The binder covered a mostly helical surface of a bacterial PadR family transcriptional regulator, where aromatic and aliphatic side chains were bordered by charged ones. It was a 79-residue minibinder that met this surface mainly through its first and third helices. All structures and outcomes described here were computed, and no binding was measured.

Target sequence: MNINKELVGASTGLLILKVLSHRPNYGYEIVKQVNEEADDFFTWQEGTIYPILRKLEKEGFLRSQWEDTSGNRRRKYYYITAKGREGIKEGVKEWKGFYRLILKTAEVPGV

Starting binder sequence: MSEEERRREAIEEKLEVLSLFFKRFPGIPQERFERRIERVIEEMRRSGASEEEILEFLRDILREVAEMFRRFIEILESD

Here is the predicted structure of the unmutated complex.
Amino acid sequence: MNINKELVGASTGLLILKVLSHRPNYGYEIVKQVNEEADDFFTWQEGTIYPILRKLEKEGFLRSQWEDTSGNRRRKYYYITAKGREGIKEGVKEWKGFYRLILKTAEVPGV
Amino acid sequence: MSEEERRREAIEEKLEVLSLFFKRFPGIPQERFERRIERVIEEMRRSGASEEEILEFLRDILREVAEMFRRFIEILESD
């Protein structure tokens, strides 16, 4: 399986998949957890996260289901799929390759 | 090929790799970061910095970038 350029070009997609690999969740909590997982890289907003959630679902990395919660609130929960879990593995492999390139380039003497 | 030409090629190689990095971190304002690096290099040249000093500057940036990648990979692999 190959993560398309939109997922690779946007590290956000991998973070979303990672958050959902721990447990299913709904959009607001996904935004909160992605920001916690990103540590000091970025701060993410709902306006950035929701379009990526939709695309990940359309491409089969996620699925969603409306769920009733206590207090009559309905929330759309997202679940990582097997394709999504494989997408994390592929993303890690790709990022490790790029990390090795950068590290090699940083250590090459100027000559 | 002259030693000066080799140094210029090494600088261009490092800038190319940095460009690839910025494409993979969409939360970083790529255009602003790349222009800032270019401006620092221009200022270094105006101040008389050697091509070797410019190469060392770029190596330092690449090492910081590598560390950011390592931490991101760590996040993705953590439980």
């Amino acid at each position: 399986m190959n993560i398309n350029k939109e997922l690779v070009g946007a590290s956000t997609g991998l973070l979303i998949l990672k958050v959902l690999s721990h447990r299913p969740n709904y959009g607001y909590e996904i935004v909160k957890q992605v920001n916690e997982e990103a540590d000091d890289f970025f701060t993410w907003q709902e306006g950035t996260i929701y379009p990526i959630l939709r695309k990940l679902e359309k491409e089969g990395f996620l699925r969603s289901q409306w769920e009733d919660t206590s207090g009559n609130r309905r929330r759309k929960y997202y679940y990582i799929t097997a394709k999504g879990r494989e997408g994390i593995k592929e993303g890690v492999k790709e990022w490790k390759g790029f990390y090795r390139l950068i590290l090699k380039t940083a250590e090459v003497p100027g000559v | 090929m002259s030693e000066e030409e080799r140094r210029r090629e090494a600088i261009e190689e490092k800038l190319e790799v940095l460009s690839l990095f910025f494409k993979r971190f969409p939360g970083i304002p790529q255009e602003r970061f790349e222009r800032r690096i270019e401006r620092v290099i221009e200022e270094m040249r105006r101040s008389g910095a050697s091509e070797e000093e410019i190469l060392e500057f770029l190596r330092d940036i690449l090492r910081e970038v590598a560390e950011m990648f390592r931490r991101f990979i760590e996040i993705l692999e953590s439980d």

Each design was made from the best one so far, termed the baseline, and compared with it.

Predicted affinity for F25D+A66N was severely compromised. In the starting binder, Phe25 lay against target Phe41, Phe42 and Trp95, and Ala66 against target Tyr99, Ile102 and Leu103. The variant could not be placed reliably on the target. Both mutations put polar groups into nonpolar surroundings, a likely penalty, but their shares could not be separated.

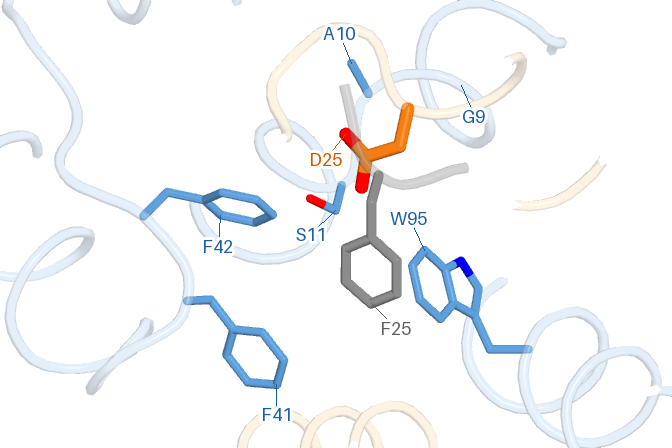
F25D overlaid on the earlier pose near target Phe41, Phe42 and Trp95, with the old side chain gray, the new one orange and target residues blue, as in all close-ups. The close-ups each come from a single predicted structure, whose polar contacts are dashed; the text goes by what most predictions agree on, which may be fewer bonds.

Taken together, R6M+L76K appeared to strongly disfavor predicted binding, and the position of the binder was again uncertain. Binder Arg6 had only grazed target Val111, whereas Leu76 had rested on target Leu14 and Val92 and made a backbone hydrogen bond to Lys18. A positive charge in this nonpolar site, close to a target lysine, was the likelier cause.

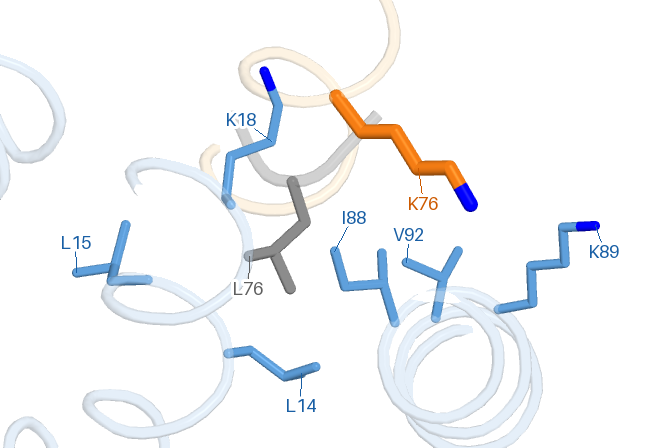
L76K near target Leu14, Leu15, Lys18 and Val92.

All told, the P26F variant was predicted to bind more strongly. Binder Pro26 had scarcely reached target Ser11, while the larger phenylalanine settled against target Glu6 and Leu7. The added buried surface presumably outweighed the loss of contact between binder Arg24 and target Trp95. P26F entered the baseline.

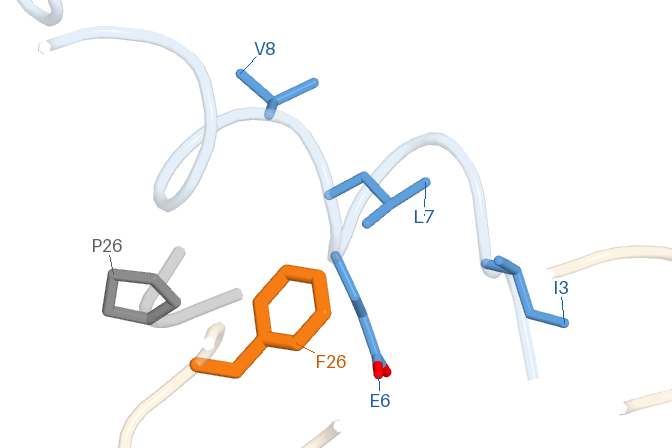
P26F near target Glu6 and Leu7, with the old binder overlaid on the new pose.

The modelled interface after S78G was about as stable as before. Binder residue 78 hydrogen-bonded to target Lys18 through its backbone, which glycine did equally well. A salt bridge between binder Arg71 and target Asp40 also appeared, without evident benefit. The baseline retained Ser78.

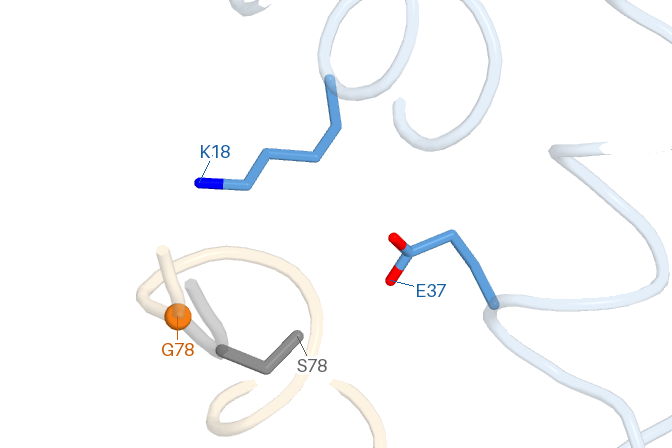
S78G near target Lys18 and Glu37.

In the computed complex, the F72Q variant bound less favorably than the baseline. Binder Phe72 had filled a site formed by target Ser11, Leu14, Leu15, Phe41 and Trp95, and glutamine kept only the Trp95 contact. Binder Leu20 also parted from target Phe98. A flexible, polar amide was apparently a poor substitute for the ring in this largely hydrophobic site.

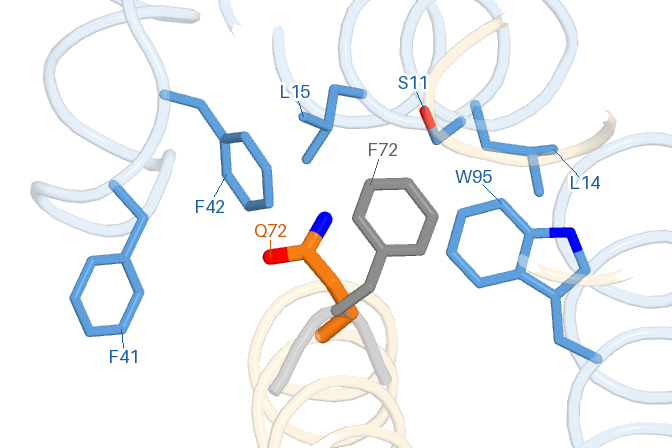
F72Q among target Ser11, Leu14, Leu15, Phe41 and Trp95.

Relative to the baseline, R24M+L55G lowered predicted affinity. At binder position 24, a salt bridge to target Glu94 gave way to methionine contacts with target Leu7, Trp95 and Phe98, and binder Phe69 lost touch with target Ile102. Position 55 made no lasting target contact in either design, but glycine may have loosened the third helix. Either this or the lost charge pair could have been responsible.

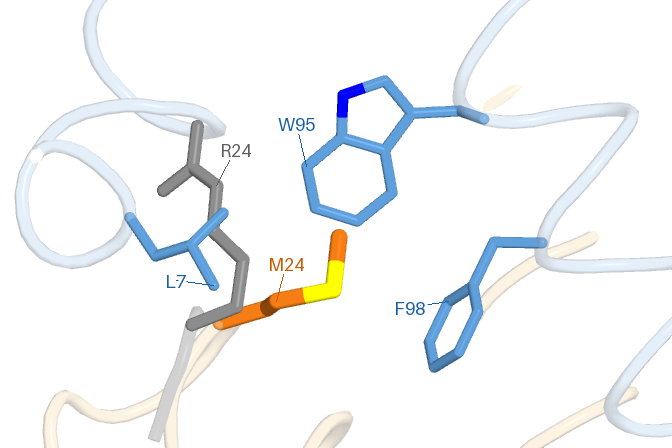
R24M near target Leu7, Trp95 and Phe98, with the old binder overlaid on the new pose.

Predicted affinity for R63Q was essentially unaltered. Binder Arg63 had brushed target Ala106, and glutamine leaned on target Val108 instead. These contacts at the rim seemed to matter little, and the mutation was not kept.

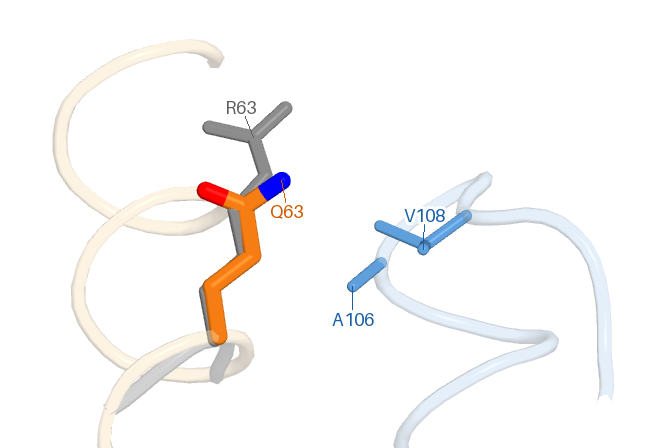
R63Q near target Ala106 and Val108.

As a pair, E77R+S78L appeared to disfavor binding in the prediction. Binder Glu77 had touched target Val92 and formed a salt bridge with Lys96, whereas arginine brought a like charge close to that lysine. Leu78 lay against target Lys18 but lacked the earlier backbone hydrogen bond. Elsewhere, binder Arg24 gained target Phe98 and binder Lys14 lost target Thr105. Repulsion and the missing hydrogen bond were both plausible causes.

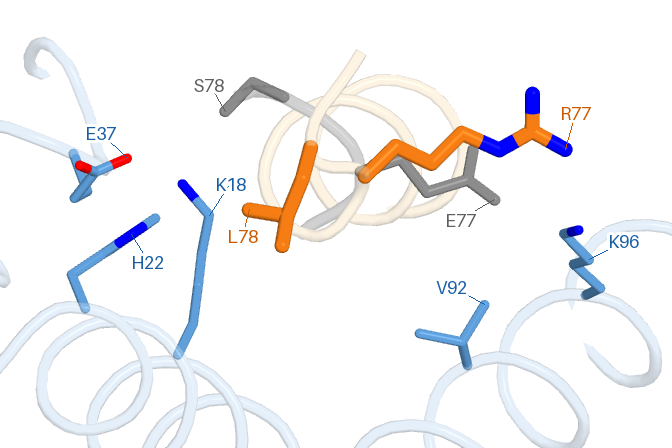
E77R+S78L near target Lys18, Val92 and Lys96.

Overall, the F69A variant was predicted to bind more tightly. Binder Phe69 had contacted target Trp95, Phe98, Tyr99 and Ile102, of which alanine kept Trp95 and Tyr99. However, binder Phe21 now reached target Trp95 and Ile102, and binder Phe25 gained a backbone-to-backbone hydrogen bond with target Ser11. Removing the ring may have relieved crowding and let the first helix seat better. F69A joined P26F in the baseline.

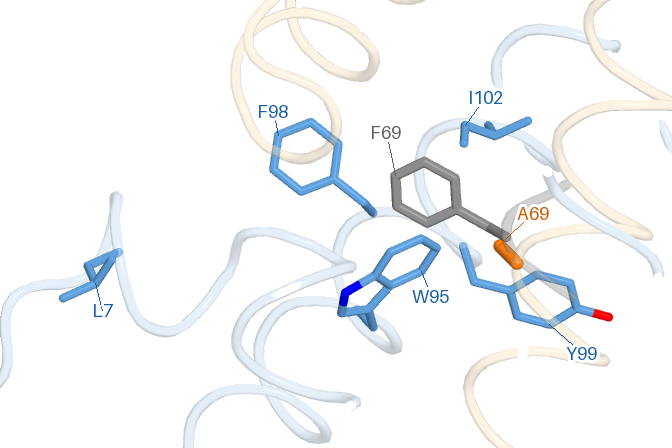
F69A near target Trp95, Phe98, Tyr99 and Ile102.

The modelled interface after L76H+D79A was far less stable. Binder His76 kept the leucine's contacts with target Leu14 and Val92, added Leu15, and hydrogen-bonded to the Leu14 backbone. It lay against target Lys18, whose backbone-mediated hydrogen bond now came from binder Ile75. Position 79 lost a marginal contact with target His22, while binder Phe22 and Ile28 reached target Trp44. The contacts did not explain so large a decline, although burying a polar ring may have been costly.

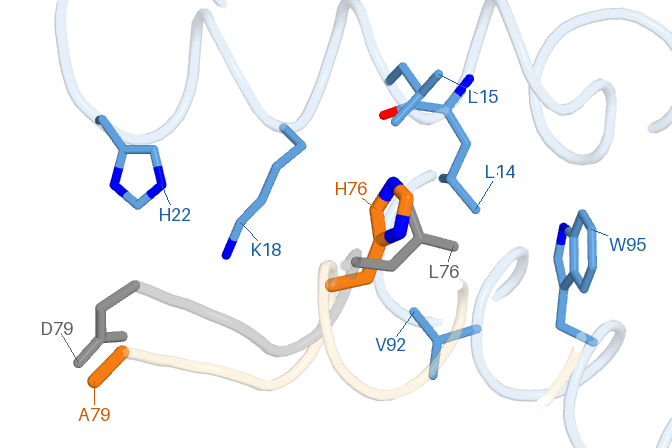
L76H+D79A near target Leu14, Leu15, Lys18, His22 and Val92.

In the predicted complex, the F25L+E77Q variant bound more favorably than the baseline. Binder Phe25 had by this stage been lying against target Glu94, Trp95 and Phe98. Leucine instead occupied the Phe41, Phe42 and Trp95 site, still hydrogen-bonding to Ser11 through its backbone, though without the backbone-to-backbone bond. Gln77 stayed on target Val92 but gave up the Lys96 salt bridge.

Nearby, binder Val17, Arg24 and Phe26 gained target Ile102, Trp95 and Phe41, respectively, while Arg24 left target Glu94 and binder Leu62 left target Ile102. Leucine may have fitted the aromatic cluster better, but this design alone could not assign the gain. Both mutations were carried forward.

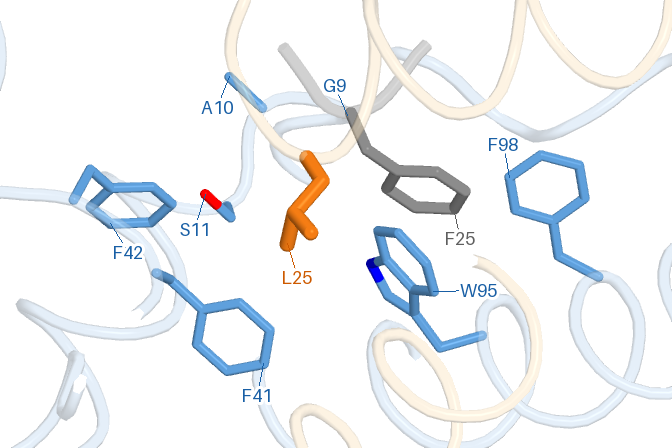
F25L near target Ser11, Phe41, Phe42 and Trp95.

Against this new baseline, E34M+A69P reduced predicted affinity. Binder position 34, in the second helix, had no persistent target contact before or after. Pro69 touched target Trp95 and Tyr99 as alanine had, but binder Phe21 lost Trp95, and binder Phe26 lost target Phe41 and Phe42. Binder Arg59 and Arg63 gained rim contacts around target Ala106 and Glu107. Proline lacks the amide hydrogen needed within a helix and may have distorted the third helix, although it was not tested alone.

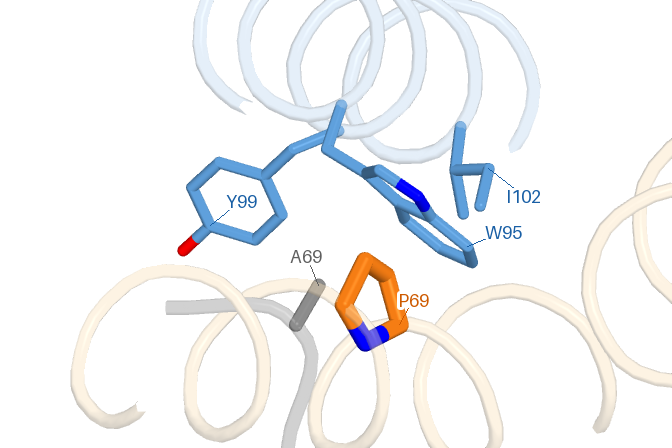
A69P near target Trp95, Tyr99 and Ile102.

Predicted affinity for R7Y+Q77E was about the same as the baseline's. Binder position 7 stayed clear of the target with either side chain. Glu77 restored the salt bridge to target Lys96 and remained on Val92, with no evident advantage. Neither mutation was adopted.

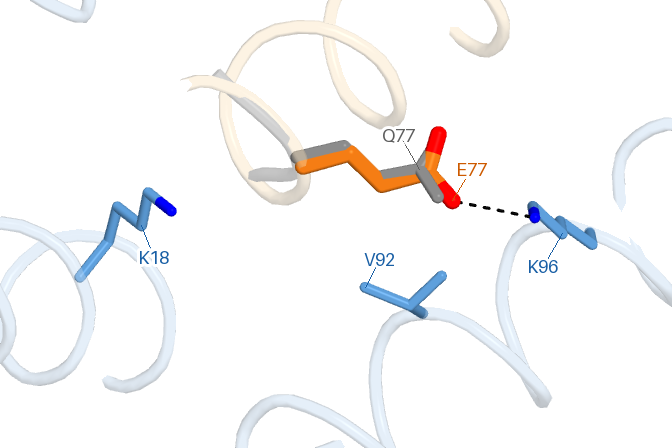
Q77E near target Lys18, Val92 and Lys96.

Taken together, K14Q+L55A appeared neutral for predicted binding. Binder Gln14 rested on target Thr105 as lysine had, position 55 remained out of steady contact, and binder Arg59 gained target Ala106. The baseline was unchanged. Tolerance of alanine suggested that position 55 did not need leucine's bulk in this background.

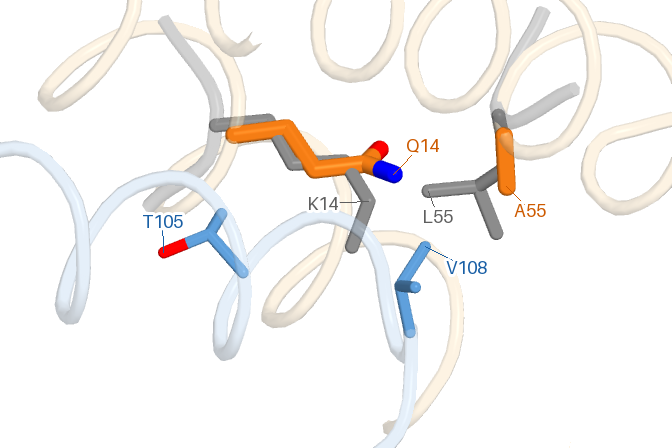
K14Q+L55A near target Thr105 and Val108.

All told, the R6K+L20I variant was predicted to bind no differently. Binder position 6 kept its charge and had no consistent target contact, while Ile20 met target Phe98 just as leucine had. Either aliphatic isomer seemed adequate against that ring, and the baseline stood.

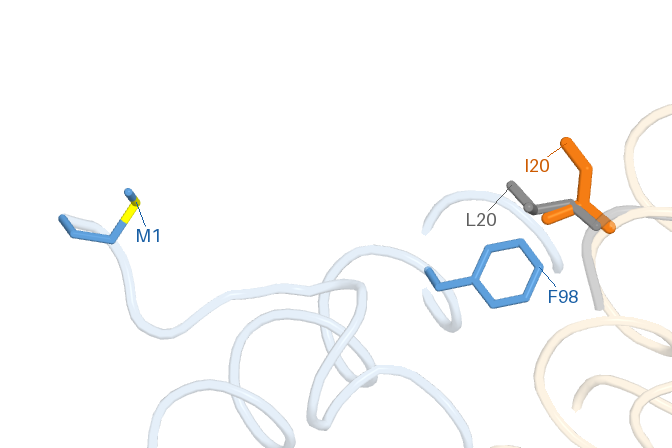
L20I near target Met1 and Phe98.

The modelled interface after S78G, now made in the updated baseline, was again about as stable as before. The backbone hydrogen bond to target Lys18 persisted, and binder Asp79 added one from its backbone to target His22. The serine side chain still appeared dispensable, but removing it offered no gain, so it stayed.

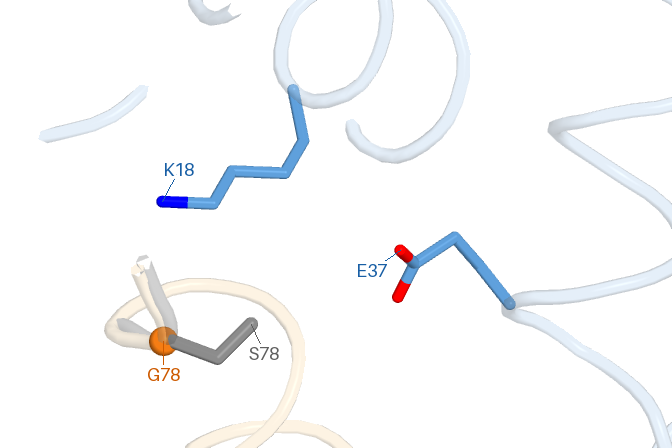
S78G beside target Lys18 and Glu37.

In the computed complex, the K14Q variant bound about as favorably as the baseline. The contact with target Thr105 survived, suggesting that it relied on the side chain's carbon atoms more than on its charge. Binder Lys14 was retained.

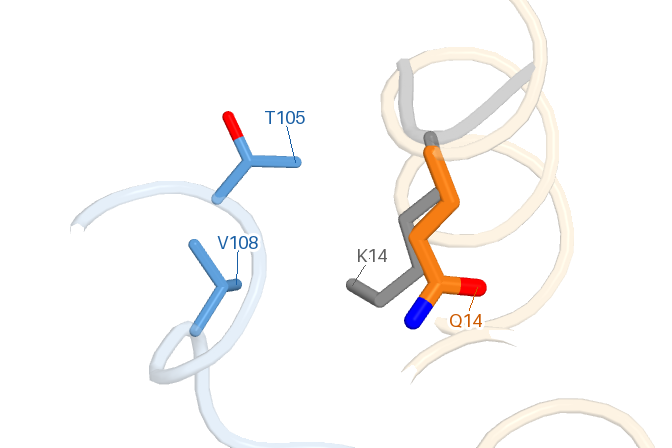
K14Q near target Thr105 and Val108.

Q77E alone kept predicted affinity at about the baseline level, and was not adopted. Binder Glu77 again touched target Val92 and paired with Lys96, an interaction whose benefit may have been offset by the cost of desolvating the charges. Because this reversal left F25L in place with no clear loss, it pointed to F25L as the source of the earlier joint gain.

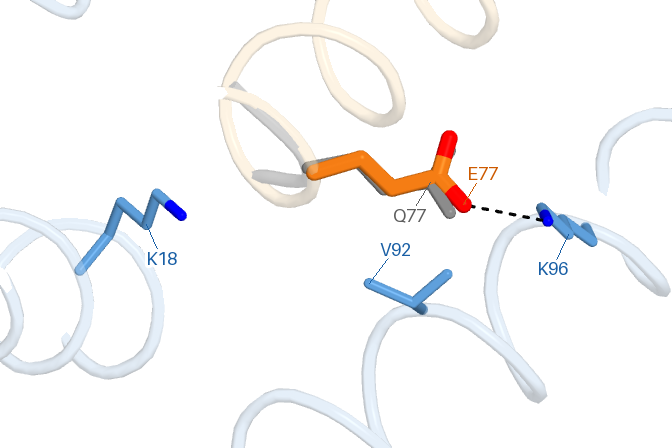
Q77E beside target Lys18, Val92 and Lys96.

The best design overall carried F25L+P26F+F69A+E77Q. It was predicted to bind far better than the starting binder, with a confidently modelled interface.

Final binder sequence: MSEEERRREAIEEKLEVLSLFFKRLFGIPQERFERRIERVIEEMRRSGASEEEILEFLRDILREVAEMARRFIEILQSD

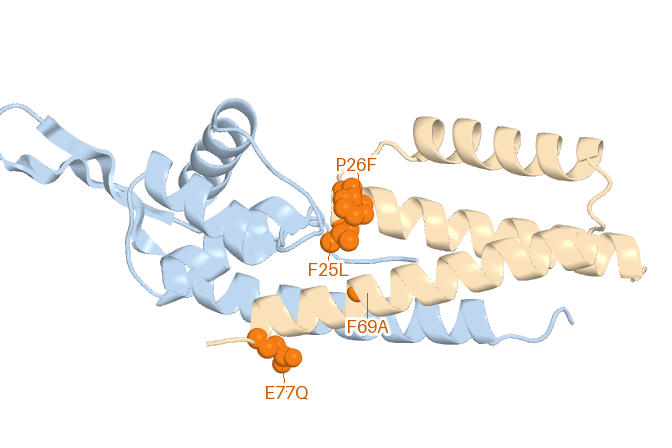
The whole final complex, with the target pale blue, the binder pale orange and side chains that differ from the start as orange spheres.

For this target, the predictions favored well-fitted hydrophobic coverage of the surface around its Phe41, Phe42, Trp95, Phe98, Tyr99 and Ile102. On the binder's first helix, this meant leucine at 25 and phenylalanine at 26, both ending up against target Phe41 and Phe42, supported by Val17, Phe21 and leucine or isoleucine at 20. On the third helix, it meant an aromatic ring at 72 and leucine at 76 against the region around target Leu14. Small side chains suited the middle of that helix, where Ala66 was retained and alanine outperformed phenylalanine at 69, apparently by making room for neighboring residues.

The binder's rim was more permissive: glutamine was tolerated at 14 and 63, glycine at 78, and either glutamate or glutamine at 77. The predictions disfavored glutamine at 72 and, with the caveat that they were tested only in pairs, polar or charged residues at 25, 66 and 76, arginine at 77 facing target Lys96, methionine in place of Arg24, and proline or glycine within the third helix. Additional contacts did not by themselves improve predicted binding, and the gains came from adjusting side-chain size and shape in and around the hydrophobic center.